# Mutating an antibody Fv against a putative pterin-4-alpha-carbinolamine dehydratase

The binder covers a surface formed by a loop near the target's N-terminus, the helix that follows it and a neighbouring strand. The target is a bacterial protein, a putative pterin-4-alpha-carbinolamine dehydratase, and the binder is an antibody Fv. All structures and outcomes here come from computation, with none measured by experiment.

Target sequence: MKNVKDLKSGVCIPCEQGGDPMNASQISNYTSQVPQWEVIDKENVAKLMRKFKFKNFIEAISFADKVGALAEKNGHHPKLIVEWGKVTVFWWTHAVGGLHRNDFIMAAKTDDLSIY

Starting design: VH: DVQLQESGPSLVKPSQTLSLTCSVTGDSISRGYWSWIRKFPGNRLEYMGYVPKSSPPYYNPSLKSRISITRDTSKNQYYLDLNSVTTEDTATYYCANGLLYYWGQGTLVTVSA VL: DIVLTQSPATLSVTPGNSVSLSCRASQSISNFLHWYQQKSHESPRLLIKFAKQLQSGIPSRFSGSGSGTDFTLSINSVETEDFGMYFCQQLATEPPTFGGGTKLEIK

Backbone model:
């Protein structure tokens, strides 16, 4: 309840270069606030992933542009895969090699974009 | 992709230190968290601890101060030391990544006089 | 520590039939539960993440449900390759803990 509101209103903060990513317990505490995001692990780098569906390519590009603007505003940037009718969004923090609170903040803000 | 392999002695005498190595291929251990887990006879699993990149290791309180987990990034290996073992430490020992998504094959260690 | 109680301890099933395996937590763990399969002389294989998310490469006949304290792993139309041990594992608090397992065997 209170944690979901905290994430989407959260402020990304600079993270220490070379610091540790979140451990499994820390990740678990935040995943309930972004239940549509999957925690994946590629080459021991934990990432948040969500696929967003749209009716055509133009709508997918439009959503990707909104995510891009969100990323620039917050100083934290995703990987995006844009396909006909689908955008796959990945959040992780390169500086720590995994997940950071910023990634959950951005996932929650990304979810807000899709409600329109 | 990532593969983990445990190695070390299969037999250790009581009161000695059990020392195991996990060799990681397909990724660098300089990133993320690296774990040790053991499975006792009778199929009970116990999480032992992890070593992160820069913070101190985490150890299960049940192992008190008997456990040490360290790493050597130049060899892409991390290690388990369990001091003062007894026959109750007989188990199959596994290494795994921090989220426990990928596990090694396991190595049976028997503690016997 | 959070205790996970799995039931039944052993479940005998004829291939083609469907089964459900139970895992109950001693306190609420929200959705912070994983399911693993372990066959003889093999390492654990992750099946389900966070109660309901099917791991990549796992057949869709596997599914997970539940939240809070009661969780279920379901296998639709059991195949001969599915026999073995199944464990649940919680991530809500340190240390992570595991259930005692359910052995799925041929009837």

Residues are numbered sequentially along each chain, and binder residues are marked VH or VL. Each design is built on and compared with the baseline, the best design so far.

## VL E94Q

Problem. VL E94, in CDR-L3, hydrogen-bonds to target N23 and packs against S25. With VL E94Q, would the modelled complex be more or less stable?

Solution. About equally stable, so the baseline stays. Glutamine only grazes those residues, while VL Q53 gains a hydrogen bond to the backbone of target W37. The negative charge appears dispensable.

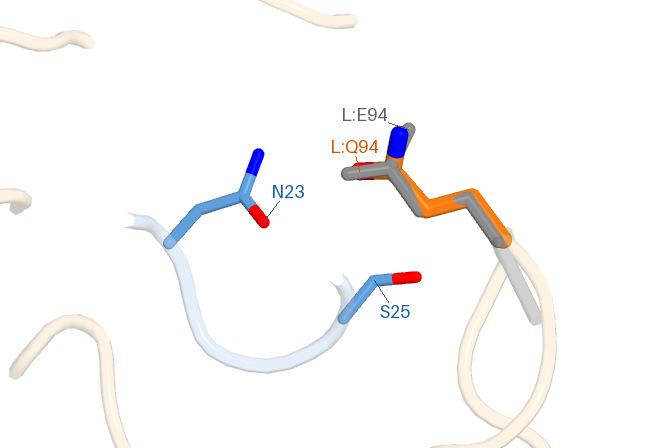
VL E94Q beside target N23 and S25, with the old side chain gray, the new one orange and target residues blue. The close-ups each come from a single predicted structure, whose polar contacts are dashed; the discussion ignores those that don't recur across predictions.

## VH S55A

Problem. VH S55, in CDR-H2, hydrogen-bonds to target D20 through both backbone and side chain. True or false: VH S55A strengthens predicted binding.

Solution. False; it is essentially unchanged, and the baseline stays. Alanine keeps the backbone bond, and small gains elsewhere, including packing on target A24, may offset the missing hydroxyl.

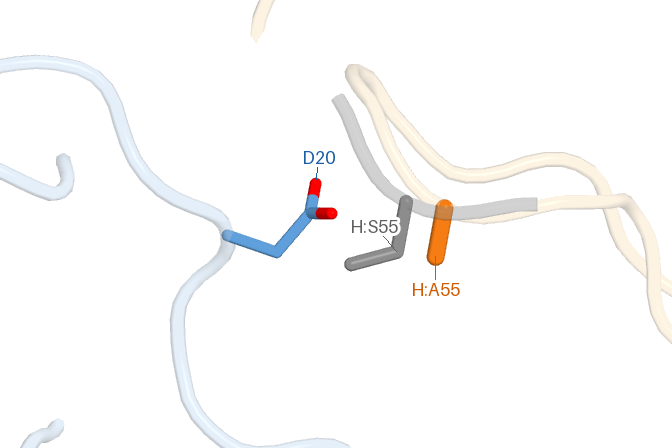
VH S55A with target D20.

## VH Y102E

Problem. VH Y102, in CDR-H3, rests against target D41 and hydrogen-bonds to its backbone. Should we expect VH Y102E to boost binding?

Solution. No, expect a decline. Glutamate finds no lasting contact, VH N97 loses its bond to target D41, and VL K49 loses its salt bridge to target E38. This acidic stretch probably repels an added negative charge.

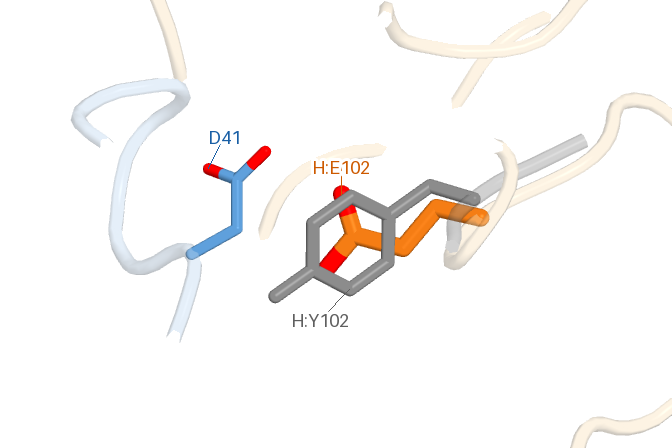
VH Y102E with target D41.

## VH P52S

Problem. VH P52, in CDR-H2, packs against target D20. Were the binder to carry VH P52S, how would it fare against the baseline?

Solution. It is predicted to fare better and becomes the baseline. Serine hardly reaches D20, but the pose shifts. VH G32 bonds to target D20 through its backbone, and VH R31 trades target N44 for G18 and the A95 backbone. Removing the rigid proline may let the VH loops settle more favorably.

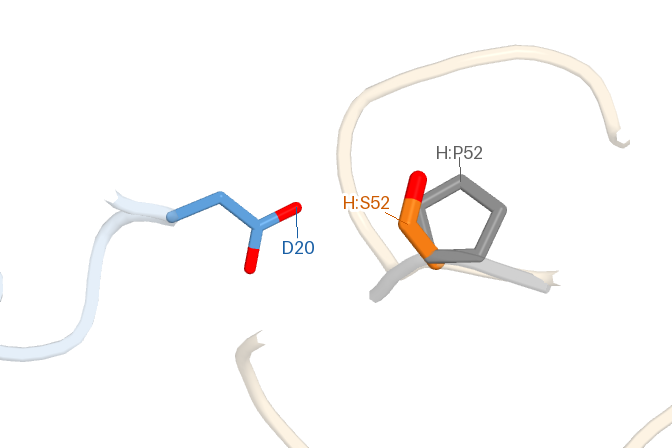
VH P52S with target D20, the old binder laid onto the new pose.

## VH Y50L

Problem. VH Y50, in CDR-H2, hydrogen-bonds to target N23. If the binder carried VH Y50L, would its predicted binding get stronger?

Solution. No, it would weaken sharply. No reliable pose emerges, so the new contacts are unknown. Leucine lacks both the hydroxyl and the ring, and either loss could be responsible.

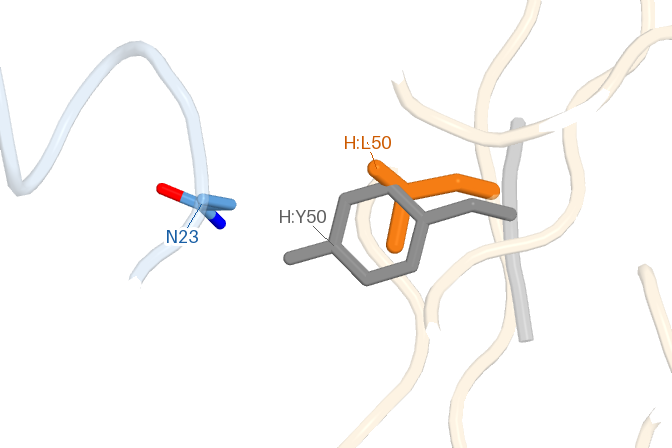
VH Y50L with target N23.

## VL L91Y

Problem. VL L91, in CDR-L3, packs against target A24. Would VL L91Y make the modelled complex more or less stable?

Solution. Less stable. Tyrosine still meets A24, but the distant VH R31 loses its bond to the target A95 backbone. The larger ring may nudge the binder out of position.

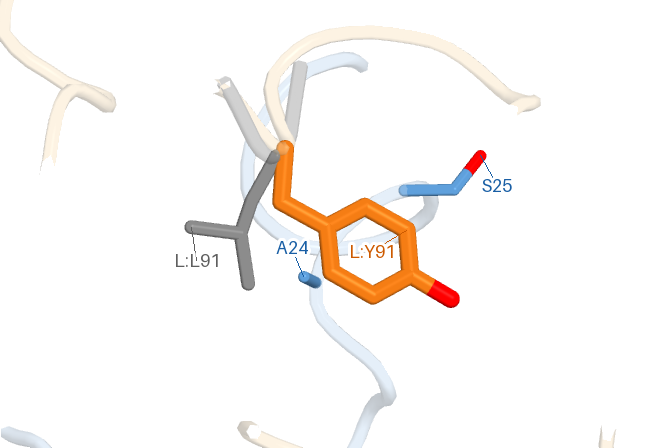
VL L91Y with target A24 and S25.

## VH S54G

Problem. VH S54, in CDR-H2, lies against target D20 and hydrogen-bonds to it through backbone and side chain. True or false: VH S54G strengthens predicted binding.

Solution. False; it gets weaker. Glycine retains only the backbone bond, VH Y33 leaves target D20, and VH R31 lets go of target A95. The serine hydroxyl suits a carboxylate, and glycine may also loosen the loop.

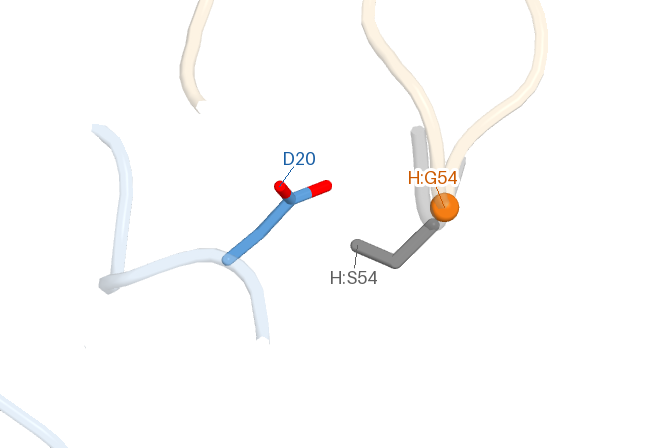
VH S54G with target D20.

## VH D27E

Problem. VH D27, in CDR-H1, has no stable target contact in the baseline. Should we expect VH D27E to boost binding?

Solution. No, expect no change; the baseline stays. The longer side chain finds no partner either, which likely explains the indifference.

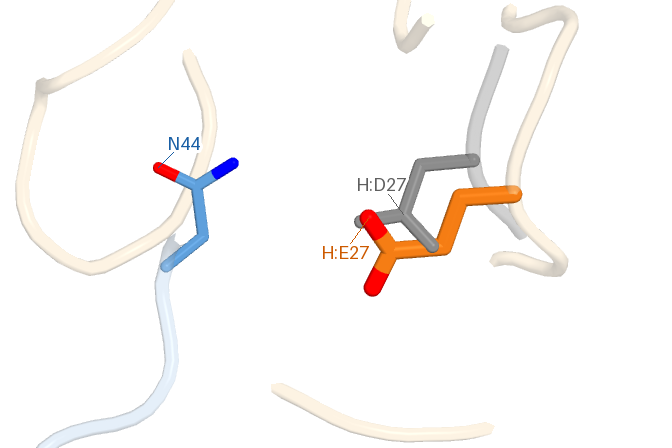
VH D27E with target N44.

## VL E94S

Problem. VL E94 now packs against and hydrogen-bonds to target S25. How would a binder carrying VL E94S fare against the baseline?

Solution. Likely worse. Serine only brushes S25, and the bond from VH R31 to target A95 disappears. Since glutamine is tolerated, length may matter more than charge, though that comparison uses an earlier baseline.

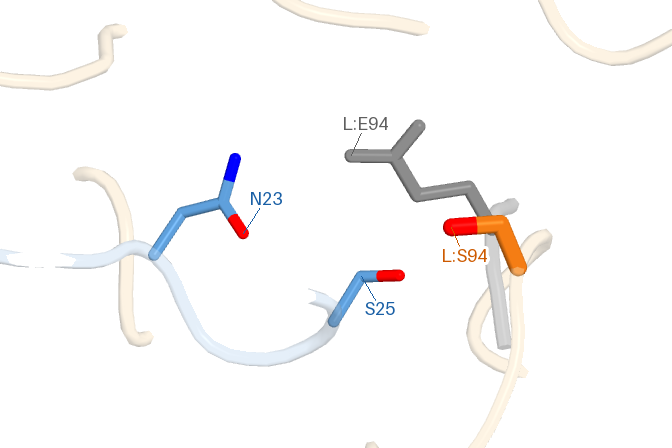
VL E94S with target N23 and S25.

## VH L99F

Problem. VH L99, in CDR-H3, packs against target A24. With VH L99F, would predicted binding get stronger?

Solution. Yes, and this design becomes the baseline. Phenylalanine keeps A24 and also reaches target I27. The ring probably covers more of the helix's nonpolar surface.

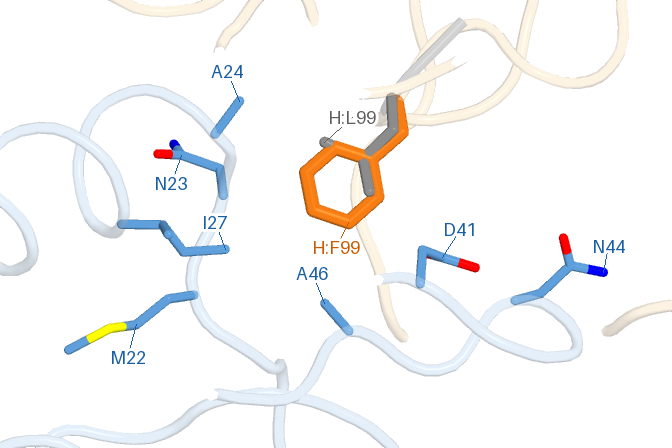
VH L99F with target residues including N23, A24, I27 and A46.

## VH Y33I

Problem. VH Y33, in CDR-H1, packs against target D20 and N23 and hydrogen-bonds to the P21 backbone. Would VH Y33I leave the modelled complex more or less stable?

Solution. Less stable. Of those contacts, isoleucine keeps only N23. It seems too short to span the loop, and it has no hydroxyl to offer the backbone.

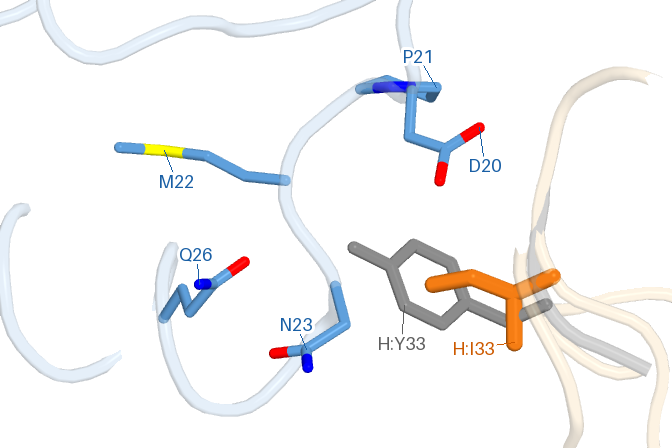
VH Y33I with target D20, P21, M22, N23 and Q26.

## VL Q53N

Problem. VL Q53, in CDR-L2, packs against target I40 and hydrogen-bonds to the backbone at V39 and D41. True or false: VL Q53N strengthens predicted binding.

Solution. False; it weakens. Asparagine keeps I40 and D41 but misses V39, which VL N31 picks up, and VH R31 leaves target G18. The shorter amide probably cannot bridge the strand as well.

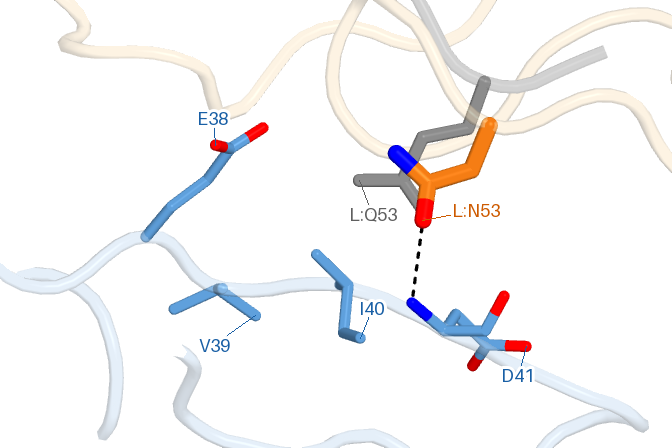
VL Q53N with target E38, V39, I40 and D41.

## VH Y102M

Problem. VH Y102 now packs against and hydrogen-bonds to target N44. Should we expect VH Y102M to boost binding?

Solution. No, expect about the same, so the baseline stays. Methionine makes no lasting contact, suggesting that tyrosine contributes little here. The earlier glutamate penalty thus more plausibly reflects charge, although the pose has since moved.

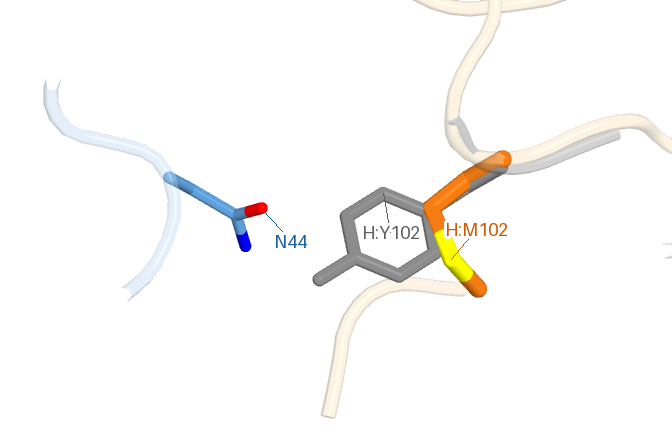
VH Y102M with target N44.

## VL F32M

Problem. VL F32, in CDR-L1, packs against target I27 and S28. Were the binder to carry VL F32M, how would it compare with the baseline?

Solution. It is predicted to do worse. Methionine keeps I27 but exchanges S28 for A24. A flexible chain may cover the helix less well than a flat ring.

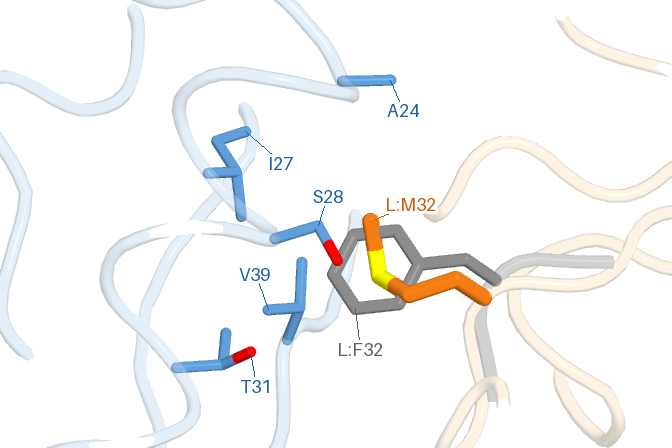
VL F32M with target A24, I27, S28, T31 and V39.

## VL P96Y

Problem. VL P96, in CDR-L3, has no stable target contact. If the binder carried VL P96Y, would its predicted binding get stronger?

Solution. Yes, and the mutation joins the baseline. Tyrosine only skims target N23, A24 and S25, so direct contacts hardly explain the gain. It may fill space or support neighbouring binder loops.

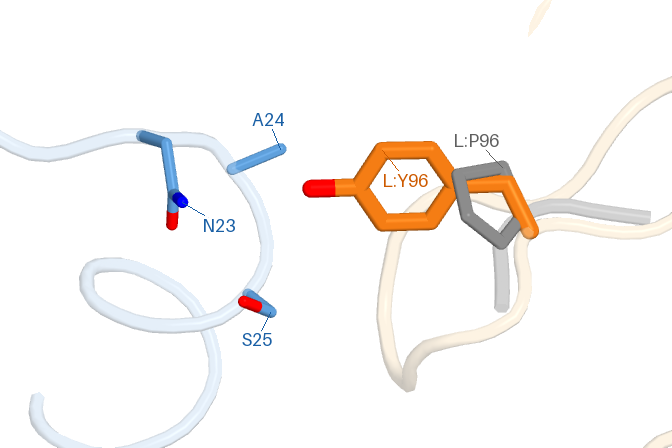
VL P96Y with target N23, A24 and S25.

## VL F50D

Problem. VL F50, in CDR-L2, packs against target V39 and D41. With VL F50D, would the modelled complex be more or less stable?

Solution. Much less stable. Aspartate scarcely touches V39, and VH R31 and G32 lose contacts with target G18, D20 and V96. The likely cause is lost nonpolar packing combined with a negative charge near target D41.

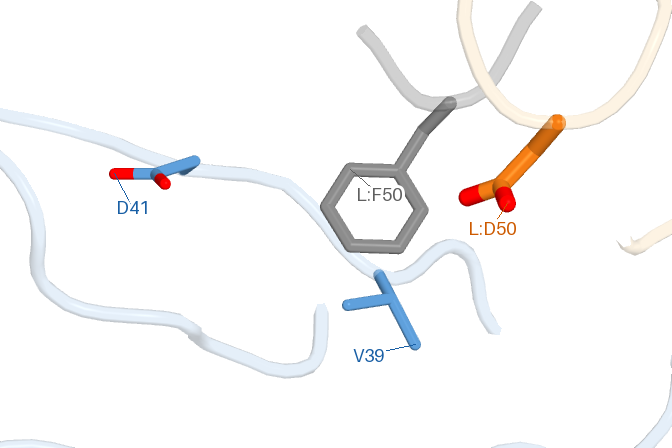
VL F50D with target V39 and D41.

## VL F32N

Problem. VL F32 now lies against target I27, S28 and T31. True or false: VL F32N strengthens predicted binding.

Solution. False; it gets weaker. Asparagine hydrogen-bonds to S28 and T31 but abandons I27. The pose shifts, and VH R31 and G32 lose contacts with the target's loops. As with methionine, the replacement contacts apparently cannot make up for the ring.

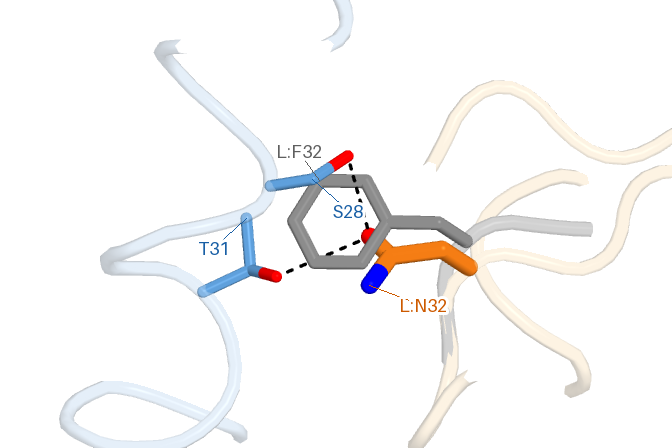
VL F32N with target S28 and T31, the old binder laid onto the new pose.

## VH R31M

Problem. VH R31, in CDR-H1, packs against target G18 and G19 and hydrogen-bonds to the V96 backbone. Should we expect VH R31M to boost binding?

Solution. No, expect a decline. Methionine packs against G18 and V96 but loses the hydrogen bond. The exposed backbone probably suits arginine's polar tip better.

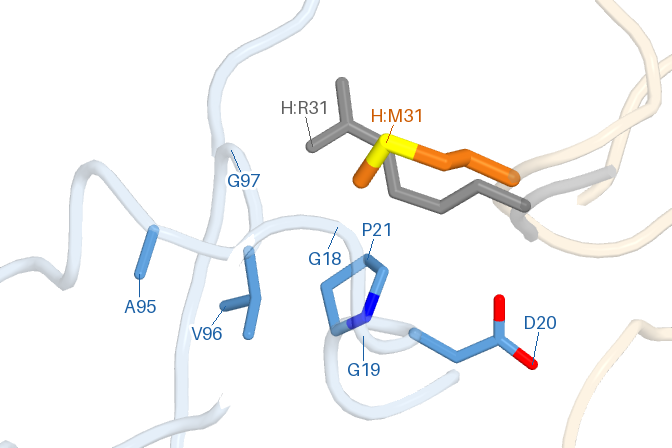
VH R31M with target residues including G18, G19, A95 and V96.

## What the target wants from a binder

The best design carries VH P52S, VH L99F and VL P96Y. It is predicted to bind far better than the starting design, with moderate confidence in the modelled interface.

Final design: VH: DVQLQESGPSLVKPSQTLSLTCSVTGDSISRGYWSWIRKFPGNRLEYMGYVSKSSPPYYNPSLKSRISITRDTSKNQYYLDLNSVTTEDTATYYCANGFLYYWGQGTLVTVSA VL: DIVLTQSPATLSVTPGNSVSLSCRASQSISNFLHWYQQKSHESPRLLIKFAKQLQSGIPSRFSGSGSGTDFTLSINSVETEDFGMYFCQQLATEPYTFGGGTKLEIK

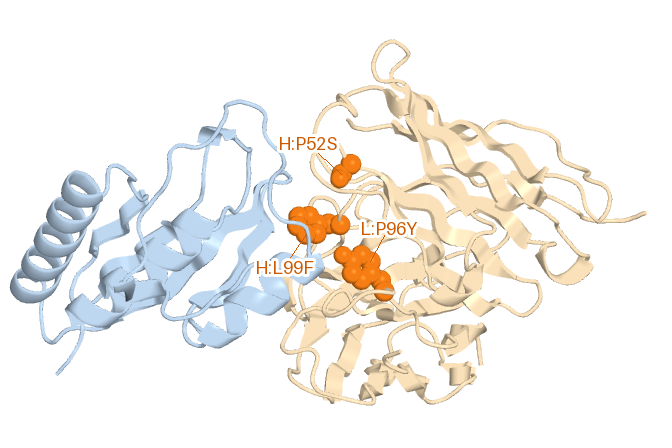
The final complex, with the target pale blue, the binder pale orange and side chains that differ from the start as orange spheres.

Along the target's G18–N23 loop, the predictions favor hydrogen-bonding side chains: serine at VH 54 for D20, tyrosine at VH 50 for N23, another tyrosine at VH 33, and arginine at VH 31, which also reaches target V96. Serine is preferred to proline at VH 52, apparently through its effect on the pose.

On the target helix, they favor phenylalanine at VH 99 and VL 32, both against I27, and leucine over tyrosine at VL 91, against A24. Nearby, tyrosine suits VL 96, and a long polar side chain suits VL 94.

On the target's E38–D41 strand, they favor phenylalanine at VL 50 and glutamine at VL 53, while VL K49 and K52 form modelled salt bridges to target D41 and E38.

The predictions argue against adding acidic residues near that strand, removing the rings at VH 33, VH 50, VL 32 or VL 50, and shortening polar side chains that reach the target's backbone. Glutamate at VH 27, alanine at VH 55 and methionine at VH 102 appear tolerated but bring no predicted gain.